# Designing an antibody Fv against steroid Delta-isomerase

The target is steroid Delta-isomerase from Actinomycetes.

Target sequence: MAAQQIRETAERYVQLVATGPTSEILSLYAPDAVVEDPIGSDPRHGHEAIEQLYQALESMERKTELHAARIVGNHAAVSFTLVGEAGGHRMTLSAIDAMEFDEQGRITSMRAYWGPRRPDQRTDLSPATGPSAR

Starting Fv, numbered sequentially along each chain: VH: EVQLVESGGVVVQPGGSLRLSCAASGFTFRYRIMSWVRQAPGKGLEWVSLISTSGEEIYYADSVKGRFTISRDNSKNSLYLQMSSLRAEDTALYYCASHLDGFAALFITGMAVWGKGTTVTVSS VL: DIQMTQSPSSLSASVGDRVTITCQASQVIKRALNWYQQKPGKAPKLLIYDASRLQTGVPSRFSGSGSGTDFTFTISSLQPEDIATYYCQQSYSGPLTFGPGTKVDIK

Here is the predicted structure of the unmutated complex.
């Protein structure tokens, strides 16, 4: 599997999370793919269960920003931010998605890493161009 | 077993203060948006407050804004509601509720898990 | 704030009847509408989310439809255990708001 093909699929995934439709997101997944989002939640097996995950996004204004993708063999780690609004509610997710791919370039496994930091941890890592936490 | 258990409801005088607690078990609490919902005797459901997974995005119903403070402690799997300047109309059964999980849990959806509630009575 | 209304406020029907409850939002909420069942003395139970999606473990006789401002909840064949008050609730915009409820009884 060429690393460039995997990178392009990961980039398209992040774009489709922002724009949909859900059917295009599902087309990136193998039919029997397994998704754990976030890590530690009950796994979603197959397109029907995975569809539920993304359909909730269709009701809201949203955008994504890809930060990095790292490819090793048939695996990718993808870092991105998702911002969504519905009415007066604004929510932000910063996630790393770990993905595995089959020989056809479809996602067979996806595990999303996101969640709150503990209150006593510093999150303001301020390189010259990095995101500002404060 | 997925469970939410509220506590702290008592009879208090008008103008008083009270802290409600909700203990979560059987699911990954830190990944869930949480709400408080109340129901006055013989009345319908009224949403009170919502707190994001990190605790940094917080919303209140207008009827309680400035008087109630929602908080969470993810290390203790606990949700709280600090109530002050209590009024007779705050008398209700207070429910703790967890919103649907998954990637879309960042966006407010249905409240899938409910406790049995704790009763607050504001009476002189 | 988005106001939610429900119709009817109460109804009585026979076992096996089709029951329809409507819910209207004061402004467009797309599909961000949920339906709850509450039996006397019990906590609410989520039945339908995102206007039409059935929550896990909920019988298929329950369904929802609609988008925008007008929503419908249907029980295709009323059962004795469906005696309850049903609430719609919008999750589009803060503050979150419930409809006033519809009480469903058996004749």
């Amino acid at each position: 599997m060429a690393a460039q093909q995997i990178r392009e699929t990961a980039e398209r995934y992040v774009q489709l999370v922002a724009t949909g439709p859900t059917s295009e997101i599902l087309s990136l997944y193998a039919p029997d793919a397994v998704v754990e989002d976030p890590i530690g939640s009950d796994p979603r097996h197959g397109h029907e269960a995975i569809e539920q995950l993304y359909q909730a996004l269709e009701s809201m204004e949203r955008k994504t920003e890809l930060h990095a993708a790292r490819i090793v063999g048939n695996h990718a780690a993808v870092s991105f931010t998702l911002v969504g609004e519905a009415g007066g509610h604004r929510m932000t997710l910063s996630a790393i998605d770990a993905m595995e791919f089959d020989e056809q370039g479809r996602i067979t496994s996806m595990r999303a890493y996101w969640g709150p930091r503990r209150p006593d941890q510093r999150t303001d890592l301020s390189p010259a161009t990095g995101p500002s936490a404060r | 077993e997925v469970q939410l258990v509220e506590s702290g409801g008592v009879v208090v005088q008008p103008g008083g203060s009270l802290r409600l607690s909700c203990a979560a078990s059987g699911f990954t609490f830190r990944y869930r948006i949480m709400s408080w919902v109340r129901q006055a005797p013989g009345k319908g459901l009224e949403w009170v407050s919502l707190i994001s997974t990190s605790g940094e995005e917080i919303y209140y119903a207008d009827s309680v804004k400035g008087r109630f403070t929602i908080s969470r402690d993810n290390s203790k799997n606990s949700l709280y509601l600090q109530m002050s300047s209590l009024r007779a109309e705050d008398t209700a059964l207070y429910y703790c509720a967890s919103h649907l999980d998954g990637f879309a849990a960042l966006f407010i959806t249905g409240m899938a898990v409910w406790g049995k509630g704790t009763t607050v009575t504001v009476s002189s | 704030d988005i106001q939610m209304t429900q119709s009817p406020s109460s109804l009585s029907a026979s076992v096996g009847d089709r029951v329809t409850i409507t819910c209207q939002a004061s402004q467009v909420i797309k599909r961000a509408l949920n339906w709850y069942q509450q039996k006397p003395g019990k906590a609410p139970k989520l039945l339908i989310y995102d206007a039409s999606r059935l929550q896990t473990g909920v019988p298929s006789r329950f369904s929802g439809s609609g988008s925008g401002t007008d929503f419908t909840f249907t029980i295709s064949s009323l059962q004795p255990e469906d005696i309850a008050t049903y609430y719609c609730q919008q999750s589009y915009s803060g503050p979150l708001t419930f409809g006033p409820g519809t009480k469903v009884d058996i004749k």

Every structure and binding effect described here is a computational prediction, not a measurement.

## Round 1

The starting design has no reliable pose, so its contacts are unknown. What happens to binding with heavy T109R in CDR-H3 and light G94I in CDR-L3?

It is predicted to improve, and this design becomes the parent. Heavy Arg109 rests against target Ala56. Light Ile94 lies against target His89 and forms a backbone-to-backbone hydrogen bond with target Gly87. Either mutation, or both, could be responsible.

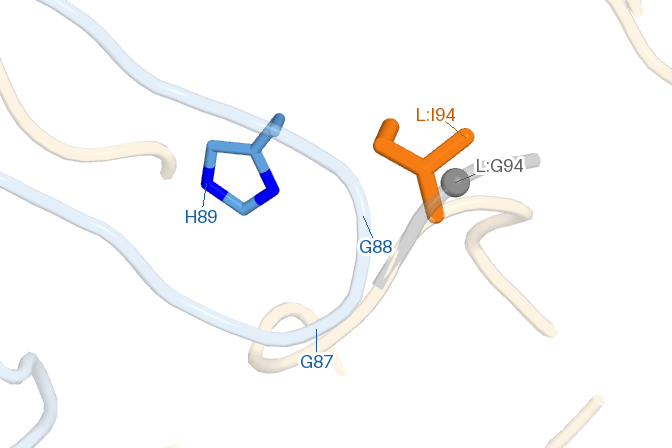
Light G94I beside target Gly87, Gly88 and His89, with the old residue gray, the new one orange and the target blue. Only one of the repeated predictions is pictured each time, with dashes for its possible hydrogen bonds; only those that persist from model to model count as bonds in the text.

## Round 2

Heavy Tyr59, in CDR-H2, and light Ile94 both touch target His89. How would you rate heavy Y59L with light I94N?

Neutral, by prediction, so the parent stays. Heavy Leu59 still reaches the histidine, while light Asn94 loses the backbone hydrogen bond and only grazes target Gly87. This edge of the interface seems tolerant, though opposing effects could cancel.

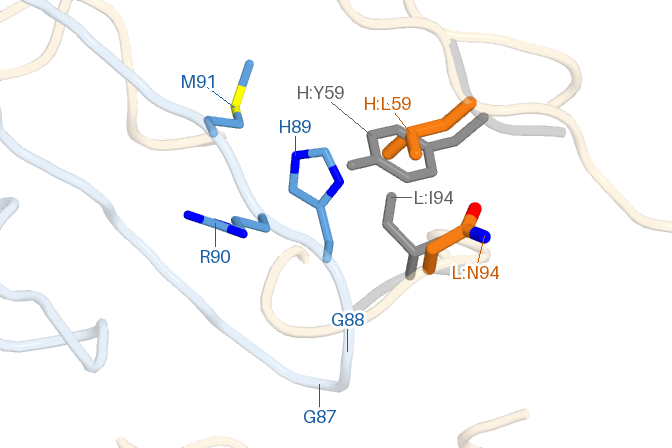
Heavy Y59L and light I94N near target Gly87 through Met91.

## Round 3

Heavy Ala104, in CDR-H3, touches target Leu93 and Trp114. True or false: would heavy A104Y cost the antibody some binding?

False; predicted binding improves, and the mutation is kept. The tyrosine reaches target Phe80, Leu82, Leu93, Ala95, Ala112 and Trp114. It also hydrogen-bonds to target Asp97 and, through its backbone, to target Asp37. A ring with a polar tip probably suits this greasy pocket containing an acid, outweighing contacts lost by heavy Tyr31, Leu106 and Arg109.

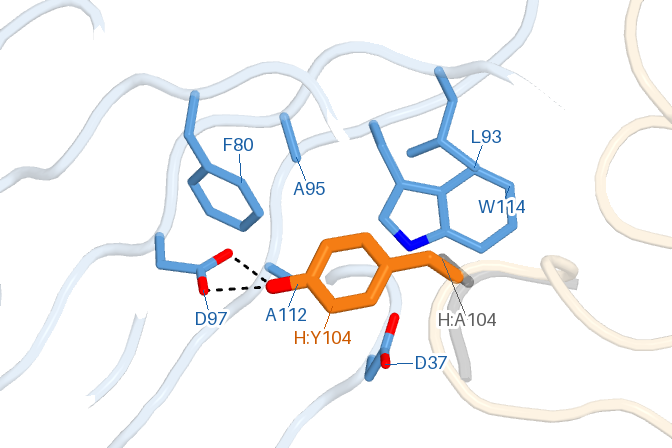
Heavy A104Y among target Asp37, Phe80, Leu93, Ala95, Asp97, Ala112 and Trp114.

## Round 4

Next door, heavy Ala105 leans on target Trp114. What does heavy A105G do to binding?

Very little, in the model, and the parent stands. Glycine only brushes target Met91 and Trp114, suggesting that the methyl group contributes little overall.

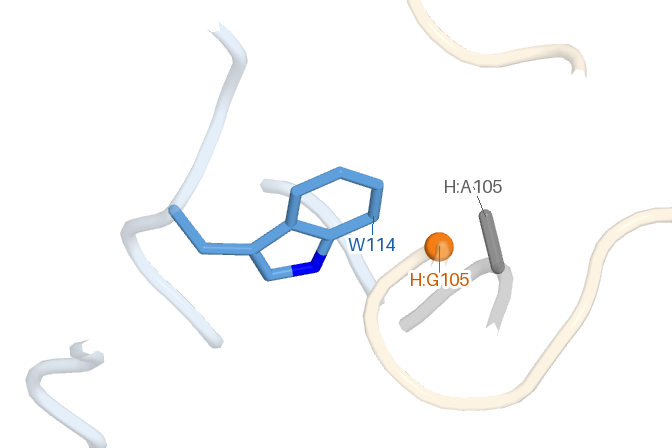
Heavy A105G beside target Trp114.

## Round 5

Heavy Gly102, in CDR-H3, makes faint contact with target Asp37 and Leu53. How does heavy G102K rate?

Harmful, according to the prediction, so it is dropped. The pose shifts, leaving lysine skimming target Leu125 and Ser126. Heavy Tyr31 and Tyr104 gain contacts, but heavy Phe103 loses target Val17 and Tyr54. The original pose probably lacks room for a long, charged side chain here.

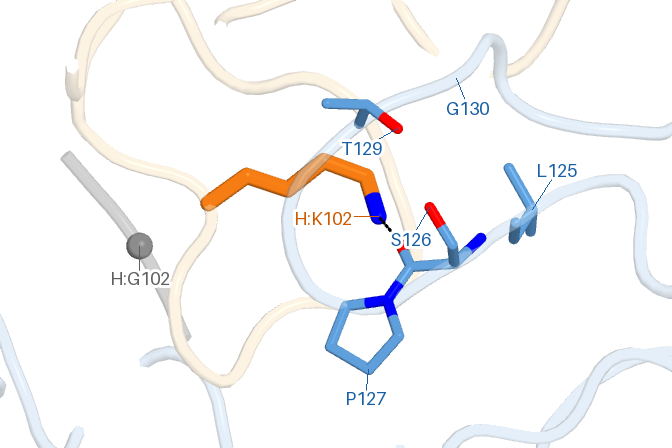
Heavy G102K near target Leu125, Ser126 and Pro127, with the old binder laid onto the new pose.

## Round 6

Heavy Ala105 still touches target Trp114, and light Ser93, in CDR-L3, hydrogen-bonds to the backbone of target Gly87. True or false: would heavy A105I with light S93N weaken binding?

True; predicted binding falls sharply, and the pair is discarded. No dependable pose remains to inspect. Branched isoleucine may crowd the tryptophan, or asparagine may spoil the serine's hydrogen bond, but this round cannot separate them.

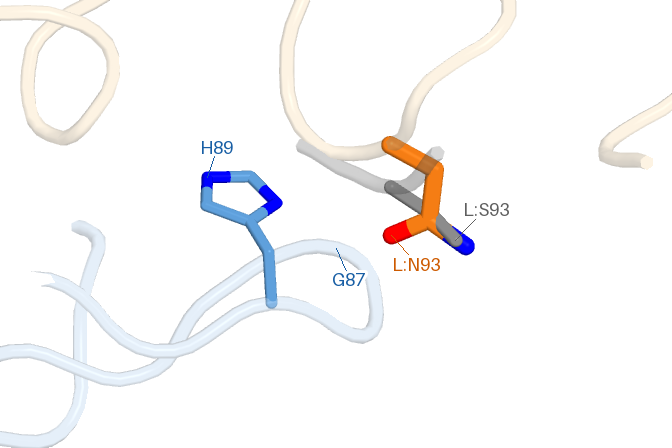
Light S93N with target Gly87 and His89.

## Round 7

Heavy Thr53, in CDR-H2, grazes target Trp114 and Pro116, while light Arg53, in CDR-L2, hydrogen-bonds to target Gln55. What happens with heavy T53F and light R53L?

Computed binding is roughly unchanged, so the parent remains. The phenylalanine spreads across target Leu93, Trp114, Gly115 and Pro116, and the leucine touches target Gln55 without the hydrogen bond. Salt bridges also appear from heavy Glu56 to target Arg117 and from light Lys30 to target Glu61. The gains may simply offset the loss.

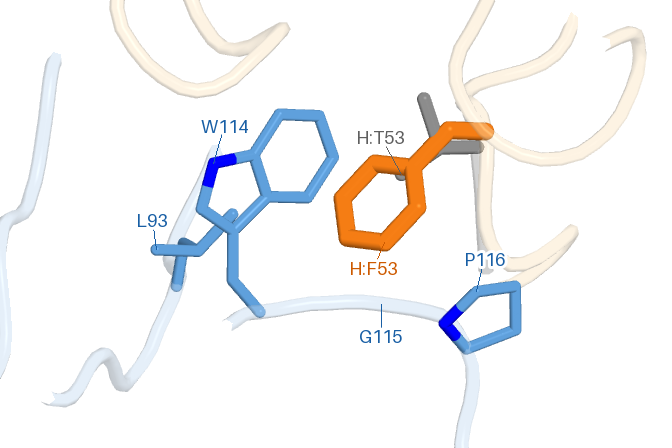
Heavy T53F beside target Leu93, Trp114, Gly115 and Pro116.

## Round 8

Heavy Phe103, in CDR-H3, contacts target Val17, Leu53, Tyr54, Leu57 and Leu82. How would you rate heavy F103P?

Beneficial, by prediction, and it joins the parent. Proline nestles against target Leu53, Tyr54, Ala56 and Leu57, all on one helix. Heavy Tyr104 gains a hydrogen bond to target Tyr13, heavy Arg109 gains one to the backbone of target Gln52, and heavy Phe107 reaches target Arg62. A more compact residue may let its neighbors seat better.

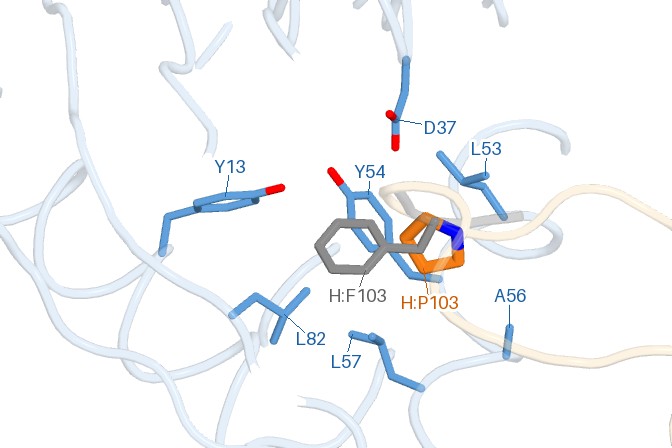
Heavy F103P with target Tyr13, Leu53, Tyr54, Ala56, Leu57 and Leu82.

## Round 9

Heavy Pro103 now sits against that helix. True or false: would heavy P103V give up some binding?

False; modelled binding is about the same, and proline stays. Valine keeps target Leu53, Tyr54 and Leu57 and adds a backbone hydrogen bond with Leu53, which proline, lacking an amide hydrogen, cannot donate. Heavy Arg109 and light Tyr92 lose hydrogen bonds. Compact, nonpolar bulk seems to matter more than proline's rigidity.

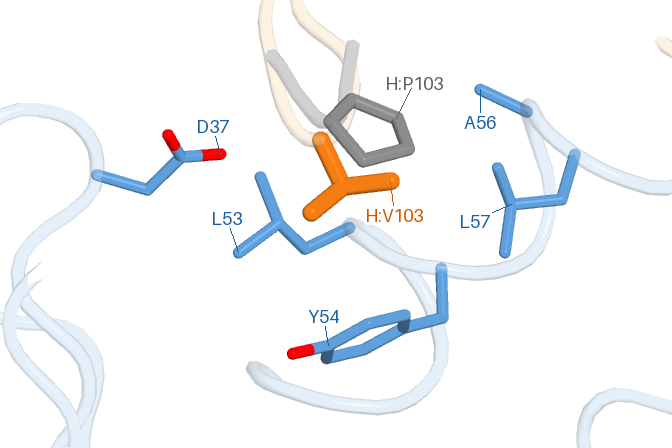
Heavy P103V beside target Leu53, Tyr54, Ala56 and Leu57.

## Round 10

The parent retains heavy Pro103 on the helix and light Arg53 bonded to target Gln55. What becomes of binding with heavy P103H and light R53S?

It is predicted to get much weaker, so neither is kept. Histidine still touches target Leu53, Tyr54 and Leu57, but serine finds no lasting partner. Heavy Tyr104 and light Tyr92 lose their backbone hydrogen bonds to target Asp37 and His89, respectively. A polar ring may fit this nonpolar surface poorly, though losing the arginine could also contribute.

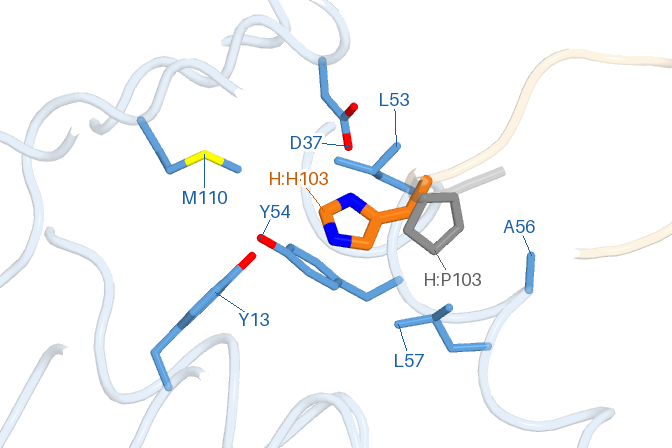
Heavy P103H among target Tyr13, Asp37, Leu53, Tyr54 and Leu57.

## Round 11

Heavy Tyr31, in CDR-H1, touches target Pro38 and Trp114. Heavy Leu106, in CDR-H3, touches target Leu82, Met91, Thr92 and Leu93. How does heavy Y31F with heavy L106V rate?

Beneficial, in the model, and both carry forward. Phenylalanine lies along the target loop at Pro38, Gly40 and Ser41, while valine keeps the leucine's partners except Thr92. Shedding a hydroxyl or trimming a side chain may ease the fit, but the contacts do not single out either.

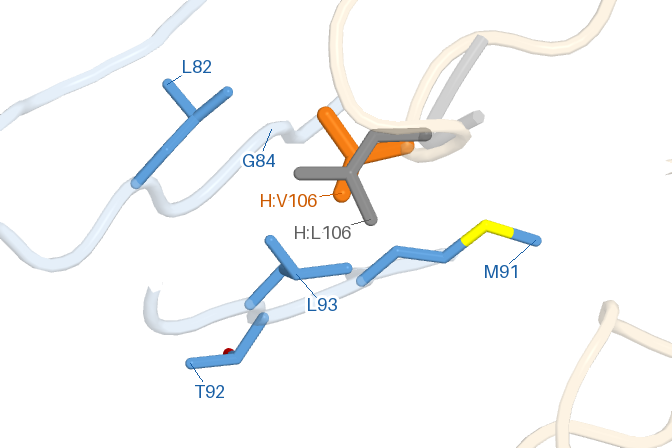
Heavy L106V beside target Leu82, Met91, Thr92 and Leu93.

## Round 12

Heavy Ser54, in CDR-H2, just reaches target Pro116. True or false: would heavy S54D reduce binding?

False; binding is expected to hold level, and the parent is unchanged. Aspartate contacts the proline more fully but forms no salt bridge, so its charge probably adds little.

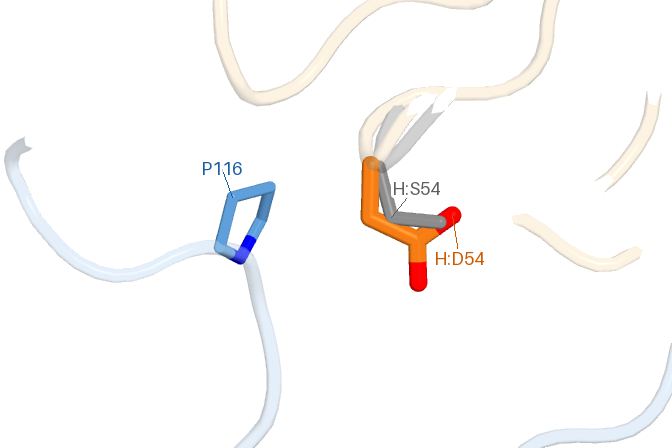
Heavy S54D beside target Pro116.

## Round 13

Light Tyr92, in CDR-L3, touches target Ser59 and Ala86, and its backbone hydrogen-bonds to target His89. What happens if we go with light Y92F?

Predicted binding hardly moves, so tyrosine stays. Phenylalanine keeps the Ala86 contact and the backbone bond but loses Ser59, and light Arg53 loses a salt bridge to target Glu51. The hydroxyl appears dispensable.

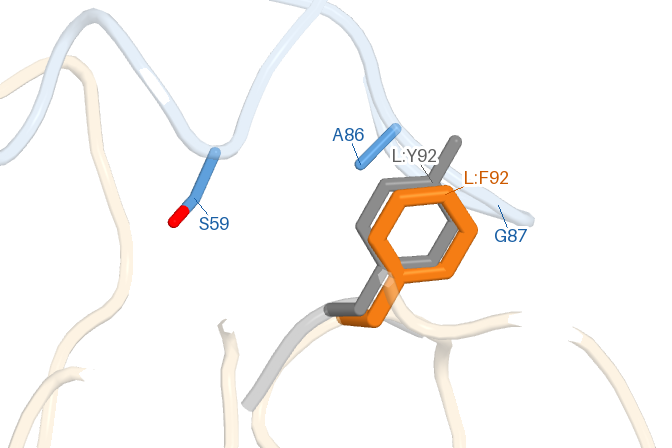
Light Y92F near target Ser59, Ala86 and Gly87.

## Round 14

Heavy Ala105 still rests on target Trp114, now in a parent carrying heavy Phe31, Pro103 and Val106. How would you rate heavy A105G here?

Beneficial, by prediction, and it is kept. Glycine scarcely meets the tryptophan, and heavy Tyr104 loses contact with it too. However, heavy Ser52 gains target Met91, heavy Glu57 hydrogen-bonds to the backbone of target Thr92, and heavy Phe107 regains target Arg62. The same mutation was neutral in round 4, so glycine's small size or flexibility probably pays only with the changed neighbors.

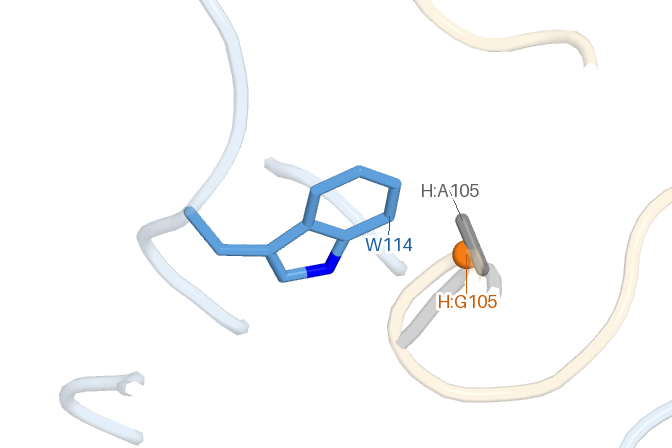
Heavy A105G next to target Trp114.

## The final design

The best design combines heavy Y31F, F103P, A104Y, A105G, L106V and T109R with light G94I. It is predicted to bind far better than the start, with a confidently modelled interface.

Final sequence: VH: EVQLVESGGVVVQPGGSLRLSCAASGFTFRFRIMSWVRQAPGKGLEWVSLISTSGEEIYYADSVKGRFTISRDNSKNSLYLQMSSLRAEDTALYYCASHLDGPYGVFIRGMAVWGKGTTVTVSS VL: DIQMTQSPSSLSASVGDRVTITCQASQVIKRALNWYQQKPGKAPKLLIYDASRLQTGVPSRFSGSGSGTDFTFTISSLQPEDIATYYCQQSYSIPLTFGPGTKVDIK

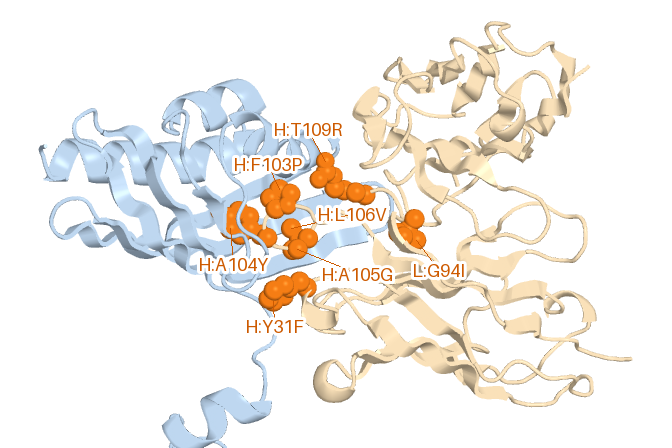
The whole final complex, with the target pale blue, the binder pale orange and side chains that differ from the start shown as orange spheres.

## What this target wants

The predictions favor an interface centered on CDR-H3. Heavy position 104 suits a tyrosine, which fills the hydrophobic pocket and hydrogen-bonds to target Tyr13 and Asp97. Heavy 103 suits compact, nonpolar proline or valine against the helix at target Leu53 to Leu57. Heavy 102 and 105 do best small, with glycine at both in the final design. Hydrophobic heavy Val106, Phe107 and Ile108 cover the patch around target Leu82 and Met91.

Around this core, the favored design places heavy Phe31 on target Pro38 and heavy Arg109 against target Gln52 and Ala56. Light residues 92 to 94 hold target Gly87 and His89 through hydrogen bonds involving backbone atoms. Salt bridges join heavy Asp101 to target Arg44, light Lys30 to target Glu61 and light Arg53 to target Glu51.

The predictions argue against lysine at heavy 102, and against pairing heavy Ile105 with light Asn93 or heavy His103 with light Ser53. They show no clear reward for the larger CDR-H2 side chains tried near target Pro116.